The target was a RES domain-containing protein from Methylophaga.

Target sequence: MTDITAVRIIQNQLASKTEVINGIKVPAAFTGEGSRKFGGRWNSIGTPIVYTAGTQSLAILEVVVHVESERLLEHYSLFEVSFDQSLVLELSLDSLPEDWQSDPAAESTKVIGDQWVKQADSLILQVPSTIVSDTPNYIINPYHPNLNKLNIIGPIPYPIDPRIKQTRS

Starting nanobody, numbered sequentially along the chain: EVQLVESGGGLVQAGGSLRLFCAASGFTGIDLYTAWLRQAPGKRREWVALIFPNGTIHYAKSVKDRFTISRDNAKNTVSLQMNSLKPEDTAIYFCAKSYIEGRRIDTSWGQGTQVTVSS

Backbone model:
């Protein structure tokens, strides 16, 4: 058995809240409520998905590209989530529509994610990252029957060094 | 080895209809969806229609209400009924099947069939 560890970074004000999904207590960071409300690359509005990164470095990069000010980077917390590799389906690059990397996100990847949630094909789907091509992201279906098989550690206070966003000029 | 063969393409006048077929063989994995895509000259390939094993269907906005995707499980075929065809529907039409094999999701593609809509 091989465990995979993924990382989710979230704003401090949300980090300590917990919720219950299908009788399972999870941090609010793992309910998919943000993605349900706003959509994401792998989901339409209305479909909850939890987005995690395969490394801390990728998780930081995912936050940095969306934050306007480096001062705001000091107000984050980190979760680590681990799970058995057998709970993961891998979506290979060769299986993706040609528009999967588009900005704004393609309808094709949203439909794929929506249906994966609806069919509950796996607890976790490993997807490529548009930021770091050989480092995967892991999306989690928070309504999957195996949700209790996630091992979640956090919140851990994690102020991101604001110099990460500063440019040379 | 999953193999997909498209058929039913051809030349049709605007306002006309065509029916495309996609026959799949060699499939042993868990079916995730079958799609129709198209590629017009000089353009990238775009999704047209999707059908999932549970019968859920999605259409691109440009073809909604004109195209109908359907599946015949007995013949292991998926078809695309194309009505009210427009010159901008001119393209090579491909079918694709996504499936689970082991712990991976793979997609196989057909070779395509030409649809030409004259004004």
């Amino acid at each position: 058995m091989t465990d995979i560890t993924a990382v989710r970074i979230i704003q401090n004000q949300l980090a300590s809240k917990t919720e219950v999904i299908n009788g399972i207590k999870v941090p609010a960071a793992f309910t998919g409520e943000g993605s349900r409300k706003f959509g994401g690359r792998w989901n339409s509005i209305g479909t909850p998905i939890v987005y995690t990164a395969g490394t801390q470095s990728l998780a930081i990069l995912e936050v940095v590209v969306h934050v306007e000010s480096e001062r705001l980077l000091e107000h984050y917390s980190l979760f680590e989530v681990s799970f058995d590799q057998s709970l993961v389906l891998e979506l290979s690059l060769d299986s993706l529509p040609e528009d999967w990397q588009s900005d704004p996100a393609a309808e094709s990847t949203k439909v794929i994610g929506d249906q994966w949630v609806k069919q509950a094909d796996s607890l976790i789907l490993q997807v490529p990252s548009t930021i770091v091509s050989d480092t995967p992201n892991y999306i989690i279906n928070p309504y999957h029957p195996n949700l209790n098989k996630l091992n979640i550690i956090g919140p851990i206070p994690y102020p991101i060094d604001p110099r990460i966003k500063q440019t040379r000029s | 080895e999953v193999q997909l063969v498209e058929s039913g393409g051809g030349l049709v006048q605007a306002g006309g209809s065509l029916r495309l077929f996609c026959a799949a063989s060699g499939f042993t994995g868990i079916d995730l969806y079958t799609a129709w895509l198209r590629q017009a000259p000089g353009k990238r390939r775009e999704w047209v229609a999707l059908i999932f094993p549970n019968g859920t269907i999605h259409y691109a906005k440009s073809v909604k209400d004109r195209f109908t995707i359907s599946r015949d499980n007995a013949k292991n075929t998926v078809s695309l009924q194309m009505n009210s065809l427009k010159p901008e529907d001119t393209a090579i039409y491909f079918c694709a099947k996504s499936y689970i094999e082991g712990r991976r999701i793979d997609t196989s593609w057909g070779q395509g069939t030409q649809v030409t809509v004259s004004s």

All structures and shifts in binding were predictions, not measurements.

## Trial 1: P53->R

P53->R, in the binder's CDR2, was predicted to boost binding. Proline had only grazed target Q119, whereas arginine formed a salt bridge with target D121, the likely source of the gain. Binder N54 also gained packing and a backbone hydrogen bond with target Q119, while binder W47 lost contact with target P97. This variant became the parent.

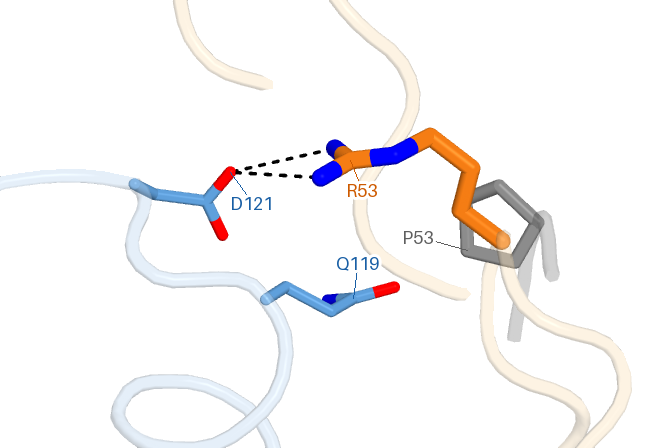
P53->R near target Q119 and D121, with the old side chain gray, the new one orange and target residues blue. The close-ups each come from a single predicted structure, whose polar contacts are dashed; the text goes by what most predictions agree on, which may be fewer bonds.

## Trial 2: T107->Q

Predicted affinity held steady with T107->Q in CDR3. Glutamine kept the packing and backbone hydrogen bond to target S95 but lost threonine's side-chain hydrogen bond, which therefore seemed to contribute little. The parent kept T107.

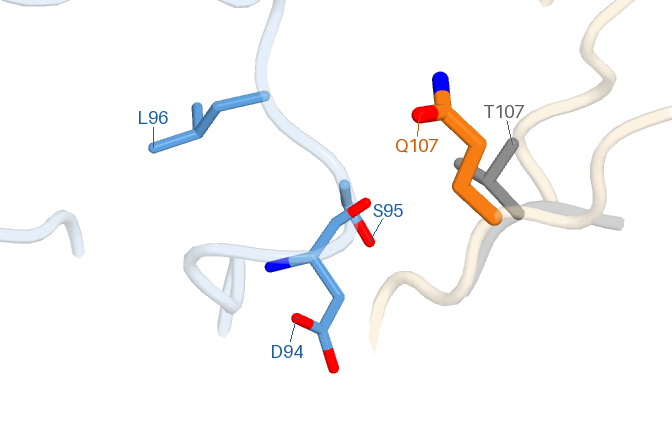
T107->Q beside target D94, S95 and L96.

## Trial 3: F52->K

With F52->K in CDR2, predicted affinity fell sharply. Phenylalanine had rested against target V111 and Q115, a partly nonpolar surface that probably suited a ring better than a charge. The variant could not be placed reliably on the target, leaving its contacts unknown, and it was dropped.

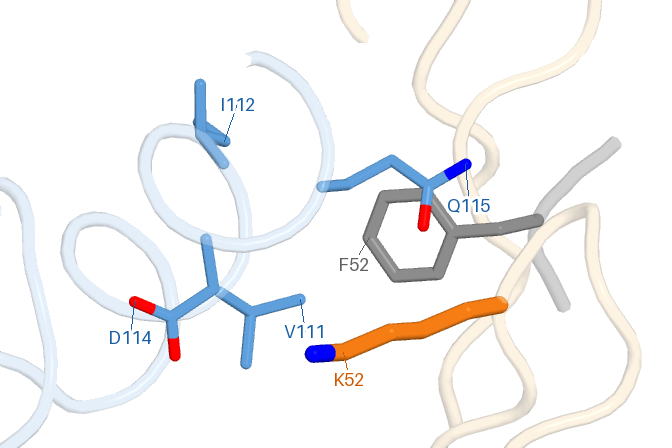
F52->K with target V111, I112, D114 and Q115.

## Trial 4: R53->L

R53->L was predicted to diminish binding. Leucine could not replace the salt bridge to target D121 and only brushed target Q119. Binder N54 also lost its packing and backbone hydrogen bond there, undoing the contacts gained in trial 1. Arginine stayed.

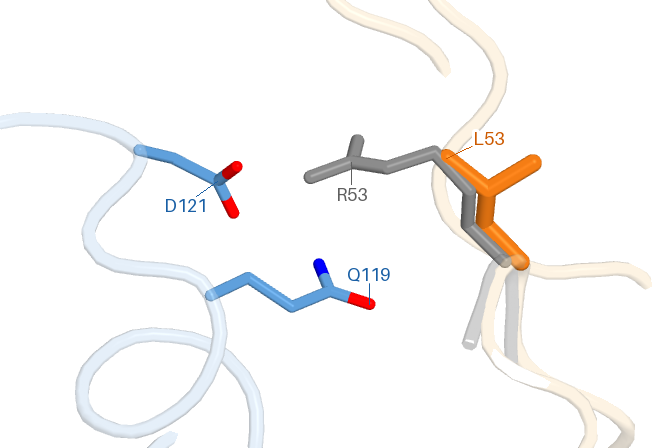
R53->L near target Q119 and D121.

## Trial 5: I100->L and T107->I

Together, the CDR3 changes I100->L and T107->I lowered predicted affinity. Binder L100 still touched target L89 but lost target D121. Binder I107 gave up the side-chain hydrogen bond to target S95 and added packing against target D94. New hydrogen bonds from binder I105 and D106 to target S92 apparently did not compensate. Neither change could be blamed alone, and neither was kept.

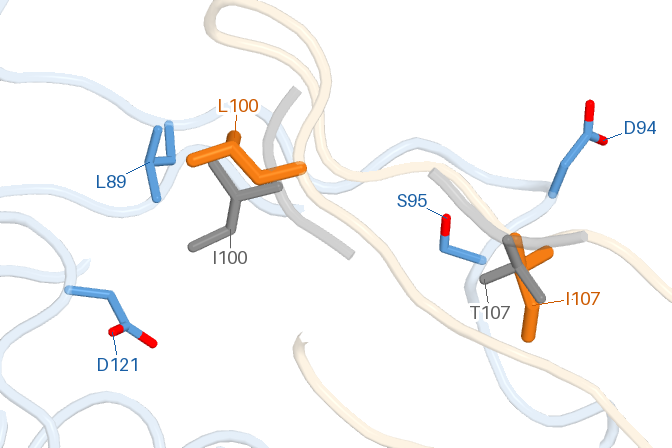
I100->L and T107->I with target L89, D94, S95 and D121.

## Trial 6: R103->W

Predicted affinity fell with R103->W in CDR3. The backbone hydrogen bond to target E90 survived, but tryptophan leaned on that residue instead of reaching target Q85 and S86 as arginine had. Aromatic bulk seemed a poor substitute for a long, flexible, polar side chain, and the parent stood.

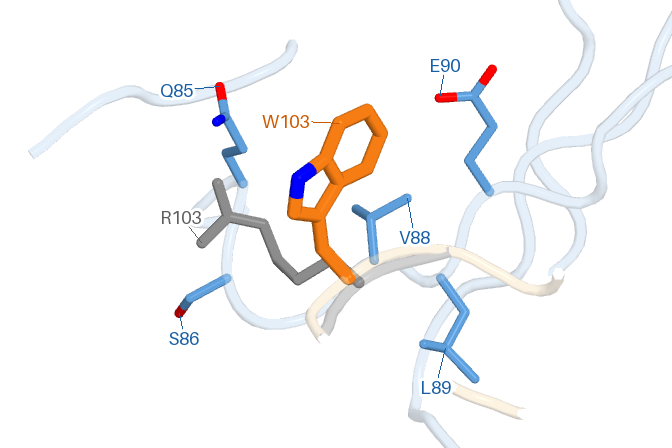
R103->W among target Q85, S86, V88, L89 and E90.

## Trial 7: Y33->F and R103->G

Combining Y33->F in CDR1 with R103->G was predicted to diminish binding. Phenylalanine met target I112 just as tyrosine had. Glycine kept the backbone bond to target E90 but left target Q85 and S86 uncovered, and binder N54 lost its packing against target Q119. The missing arginine was a plausible cause, though the changes were not separated. Both were discarded.

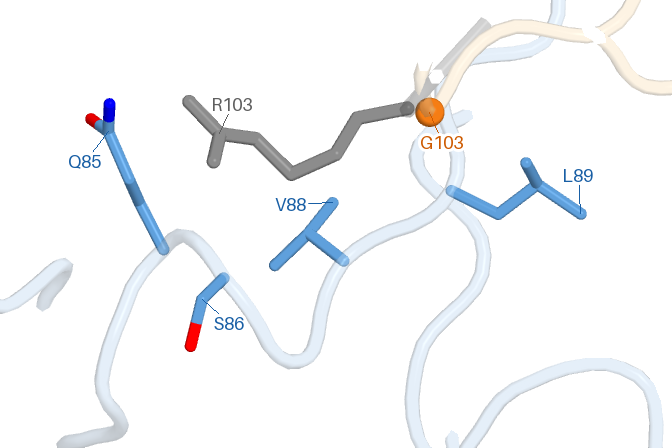
R103->G near target Q85, S86, V88 and L89.

## Trial 8: R53->G

R53->G caused a large fall in predicted affinity. The salt bridge to target D121 vanished, and glycine made no lasting contact. Binder N54 lost its backbone hydrogen bond to target Q119, and binder T56 came away from target Q115. Glycine may have loosened CDR2, which would explain why it fared worse than leucine. The parent retained R53.

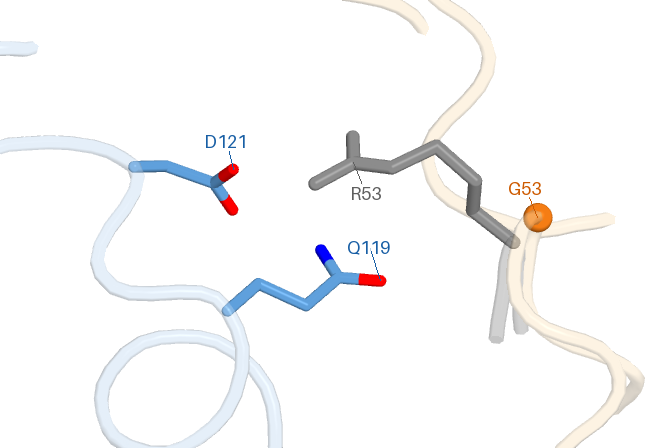
R53->G with target Q119 and D121.

## Trial 9: D106->S

D106->S in CDR3 left predicted binding about the same. Aspartate had only skimmed target S92 and S95, and serine skimmed just the latter, so there seemed little to lose. The change was not adopted.

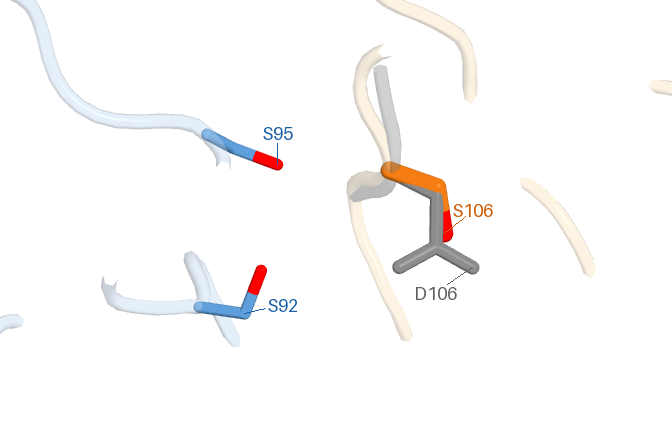
D106->S beside target S92 and S95.

## Trial 10: Y33->R and R53->L

Predicted affinity was essentially unchanged by Y33->R with R53->L. Binder R33 still lay against target I112, while target D121 lost both its salt bridge and its contact with binder I100. Hydrogen bonds appeared between binder N54 and target Q119, and between the backbones of binder I105 and target S92. Since R53->L alone had set back the same parent, Y33->R appeared to compensate, although its own contacts did not show how. The parent remained in place.

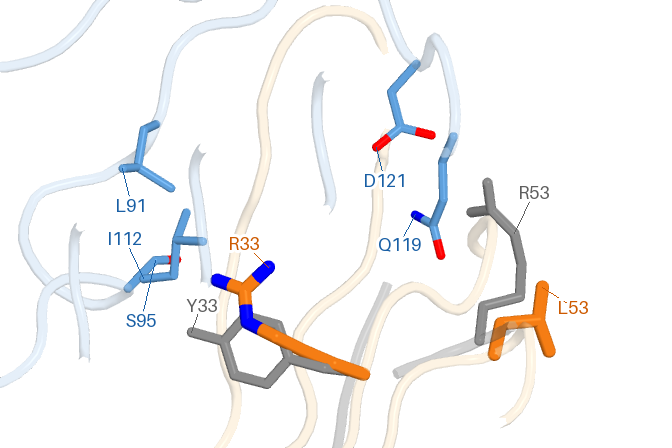
Y33->R and R53->L with target L91, S95, I112, Q119 and D121.

## Trial 11: N54->D

Predicted affinity rose with N54->D in CDR2. Asparagine had hydrogen-bonded to target Q115 and Q119. Aspartate stayed bonded to the latter and formed a salt bridge with target K118, suggesting that a negative charge on a similarly sized side chain drove the gain. Binder R53 and T56 added hydrogen bonds to target Q119 and Q115, respectively. The new parent carried R53 and D54.

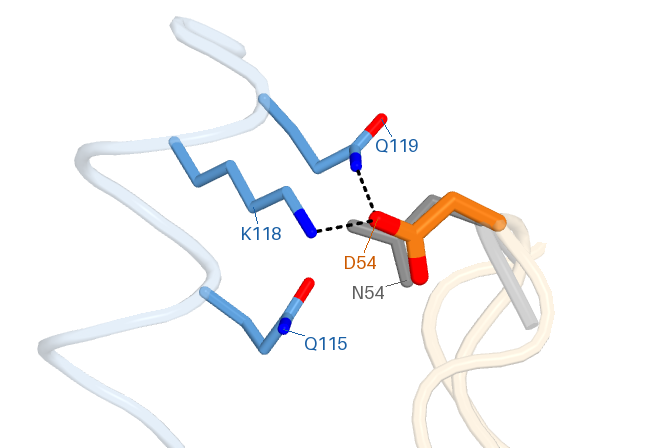
N54->D near target Q115, K118 and Q119.

## Trial 12: R104->L

R104->L in CDR3 made no clear difference to predicted binding. Leucine preserved the packing against target E90 and also reached target S92. Binder D106 gained a hydrogen bond to that serine but sat near the like charge of target D94, while binder Y33 and R53 lost packing against target I112 and Q119, respectively. Gains and losses may have cancelled, and R104 stayed.

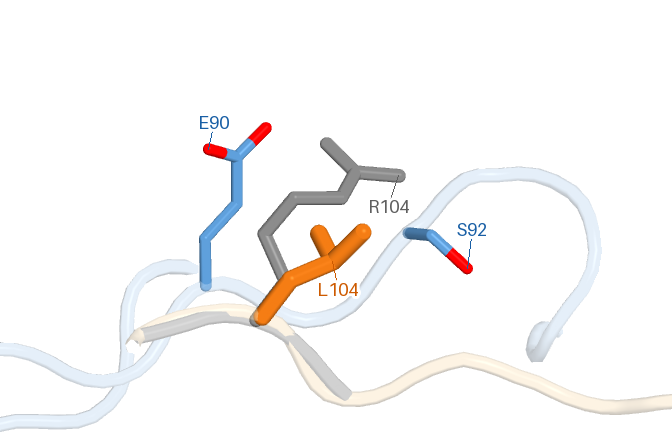
R104->L beside target E90 and S92.

## Trial 13: R103->V

R103->V was predicted to diminish binding. Valine maintained the backbone pairing with target E90 but lost arginine's packing and hydrogen bond to target Q85. Binder R44 gained a bond to the backbone of target E98. As with tryptophan and glycine, losing target Q85 was a likely cost, and the change was dropped.

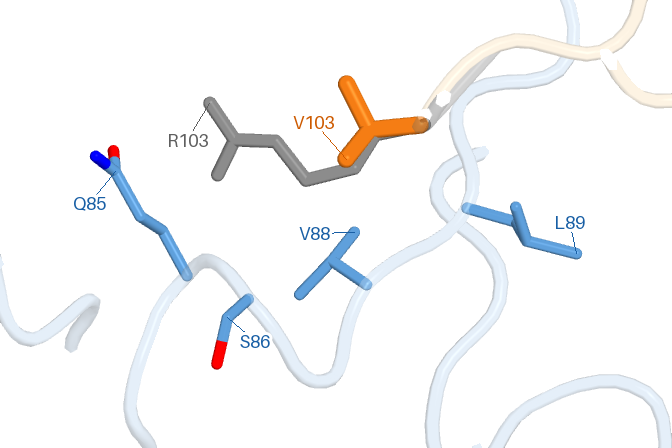
R103->V with target Q85, S86, V88 and L89.

## Trial 14: L32->F and D106->T

L32->F in CDR1 and D106->T in CDR3 were together predicted to boost binding. Leucine had scarcely reached target D121, whereas phenylalanine settled against target I112 and W116. Binder position 106 remained at the fringe. Binder R53 and D54 lost hydrogen bonds to target Q119, and binder R45 lost packing against target E98. The new hydrophobic contact offered the likeliest explanation, but neither change was tested alone. Both entered the parent.

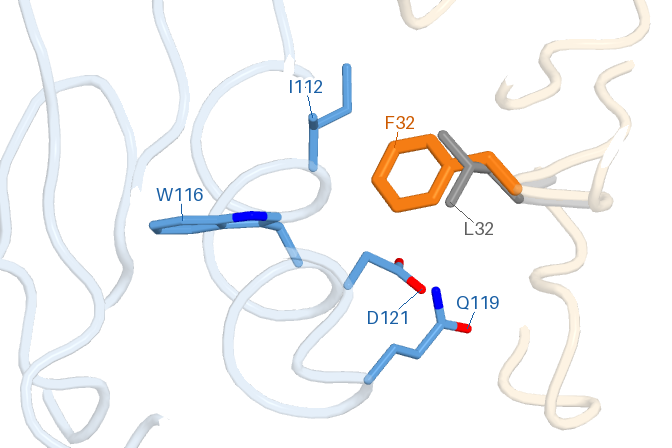
L32->F among target I112, W116, Q119 and D121.

## Trial 15: F52->Q

F52->Q lowered predicted affinity. Glutamine kept contact with target Q115 but traded packing against target V111 for a hydrogen bond to its backbone. Binder F32 and R45 gained contacts, while binder W47 lost target P97. Alongside the lysine result, this suggested that the valine was best covered by a nonpolar side chain. F52 was retained.

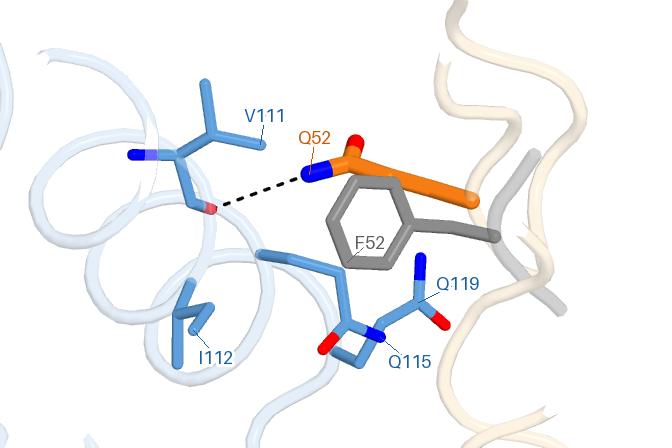
F52->Q near target V111, I112, Q115 and Q119.

## Trial 16: R53->M

With R53->M, predicted affinity fell. Methionine formed no salt bridge to target D121 and only grazed target Q119, where arginine had packed. Length and flexibility without the charge appeared insufficient, and the parent was unchanged.

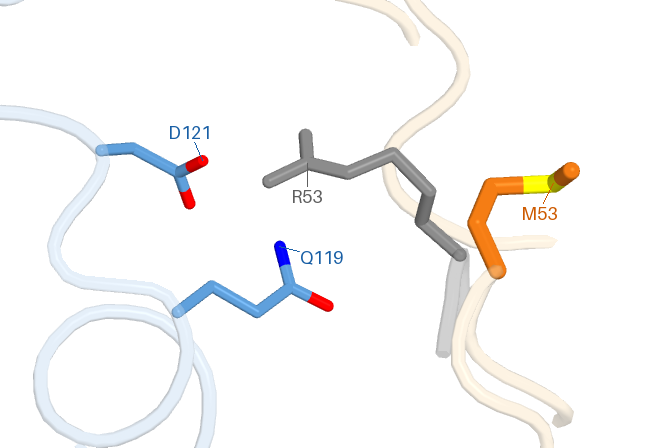
R53->M beside target Q119 and D121.

## Trial 17: T107->N

T107->N left predicted affinity roughly level. Like glutamine, asparagine kept the packing and backbone hydrogen bond to target S95 without threonine's side-chain bond. Binder T106 gained a backbone bond to the same serine, and binder W47 lost contact with target P97. The change was not carried forward.

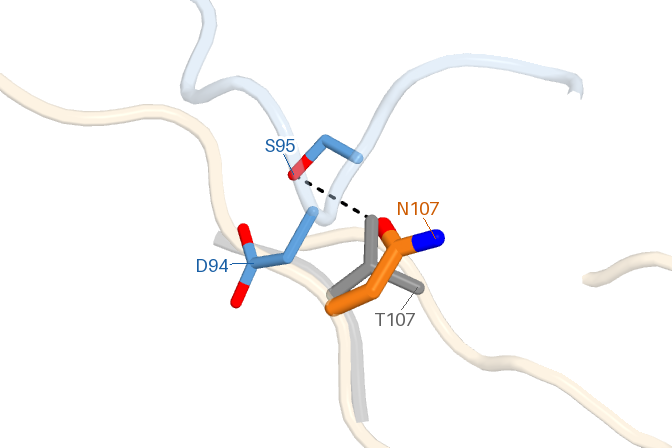
T107->N with target D94 and S95.

## What the predictions favored

The best design carried L32->F, P53->R, N54->D and D106->T. Its predicted binding was far better than that of the start, and its interface was modelled with confidence.

Final sequence: EVQLVESGGGLVQAGGSLRLFCAASGFTGIDFYTAWLRQAPGKRREWVALIFRDGTIHYAKSVKDRFTISRDNAKNTVSLQMNSLKPEDTAIYFCAKSYIEGRRITTSWGQGTQVTVSS

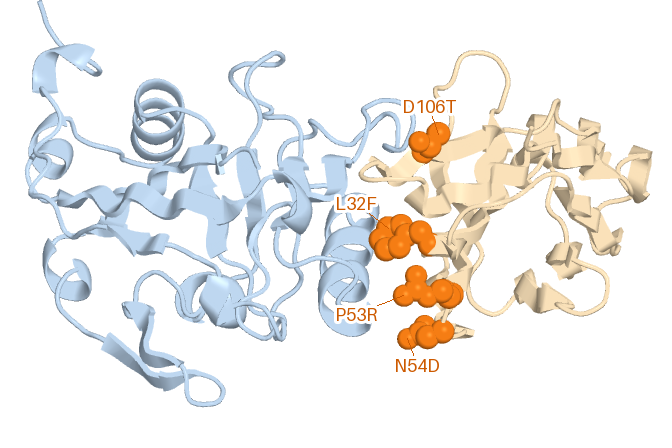
The final complex, with the target pale blue, the binder pale orange and side chains that differ from the start as orange spheres.

The predictions favored complementary charges in CDR2: arginine at binder position 53 for target D121, and aspartate at binder position 54 for target K118. They also favored aromatic cover over the target's nonpolar helical surface, with binder F52 against target V111 and, less certainly, binder F32 against target I112 and W116. Binder Y33, W47 and H58 lined the same patch, though none was changed alone.

In CDR3, binder R103 and I105 paired through their backbones with target E90 and S92, and binder I100 lay against target L89 and D121. Arginine was preferred at binder position 103, probably for its reach to target Q85. Binder positions 104, 106 and 107 were more forgiving, accepting leucine, a small polar residue and an amide, respectively.

The predictions argued against polar or charged replacements for binder F52, against shortening binder R103 or making it aromatic, and against removing the positive charge of binder R53, above all with glycine.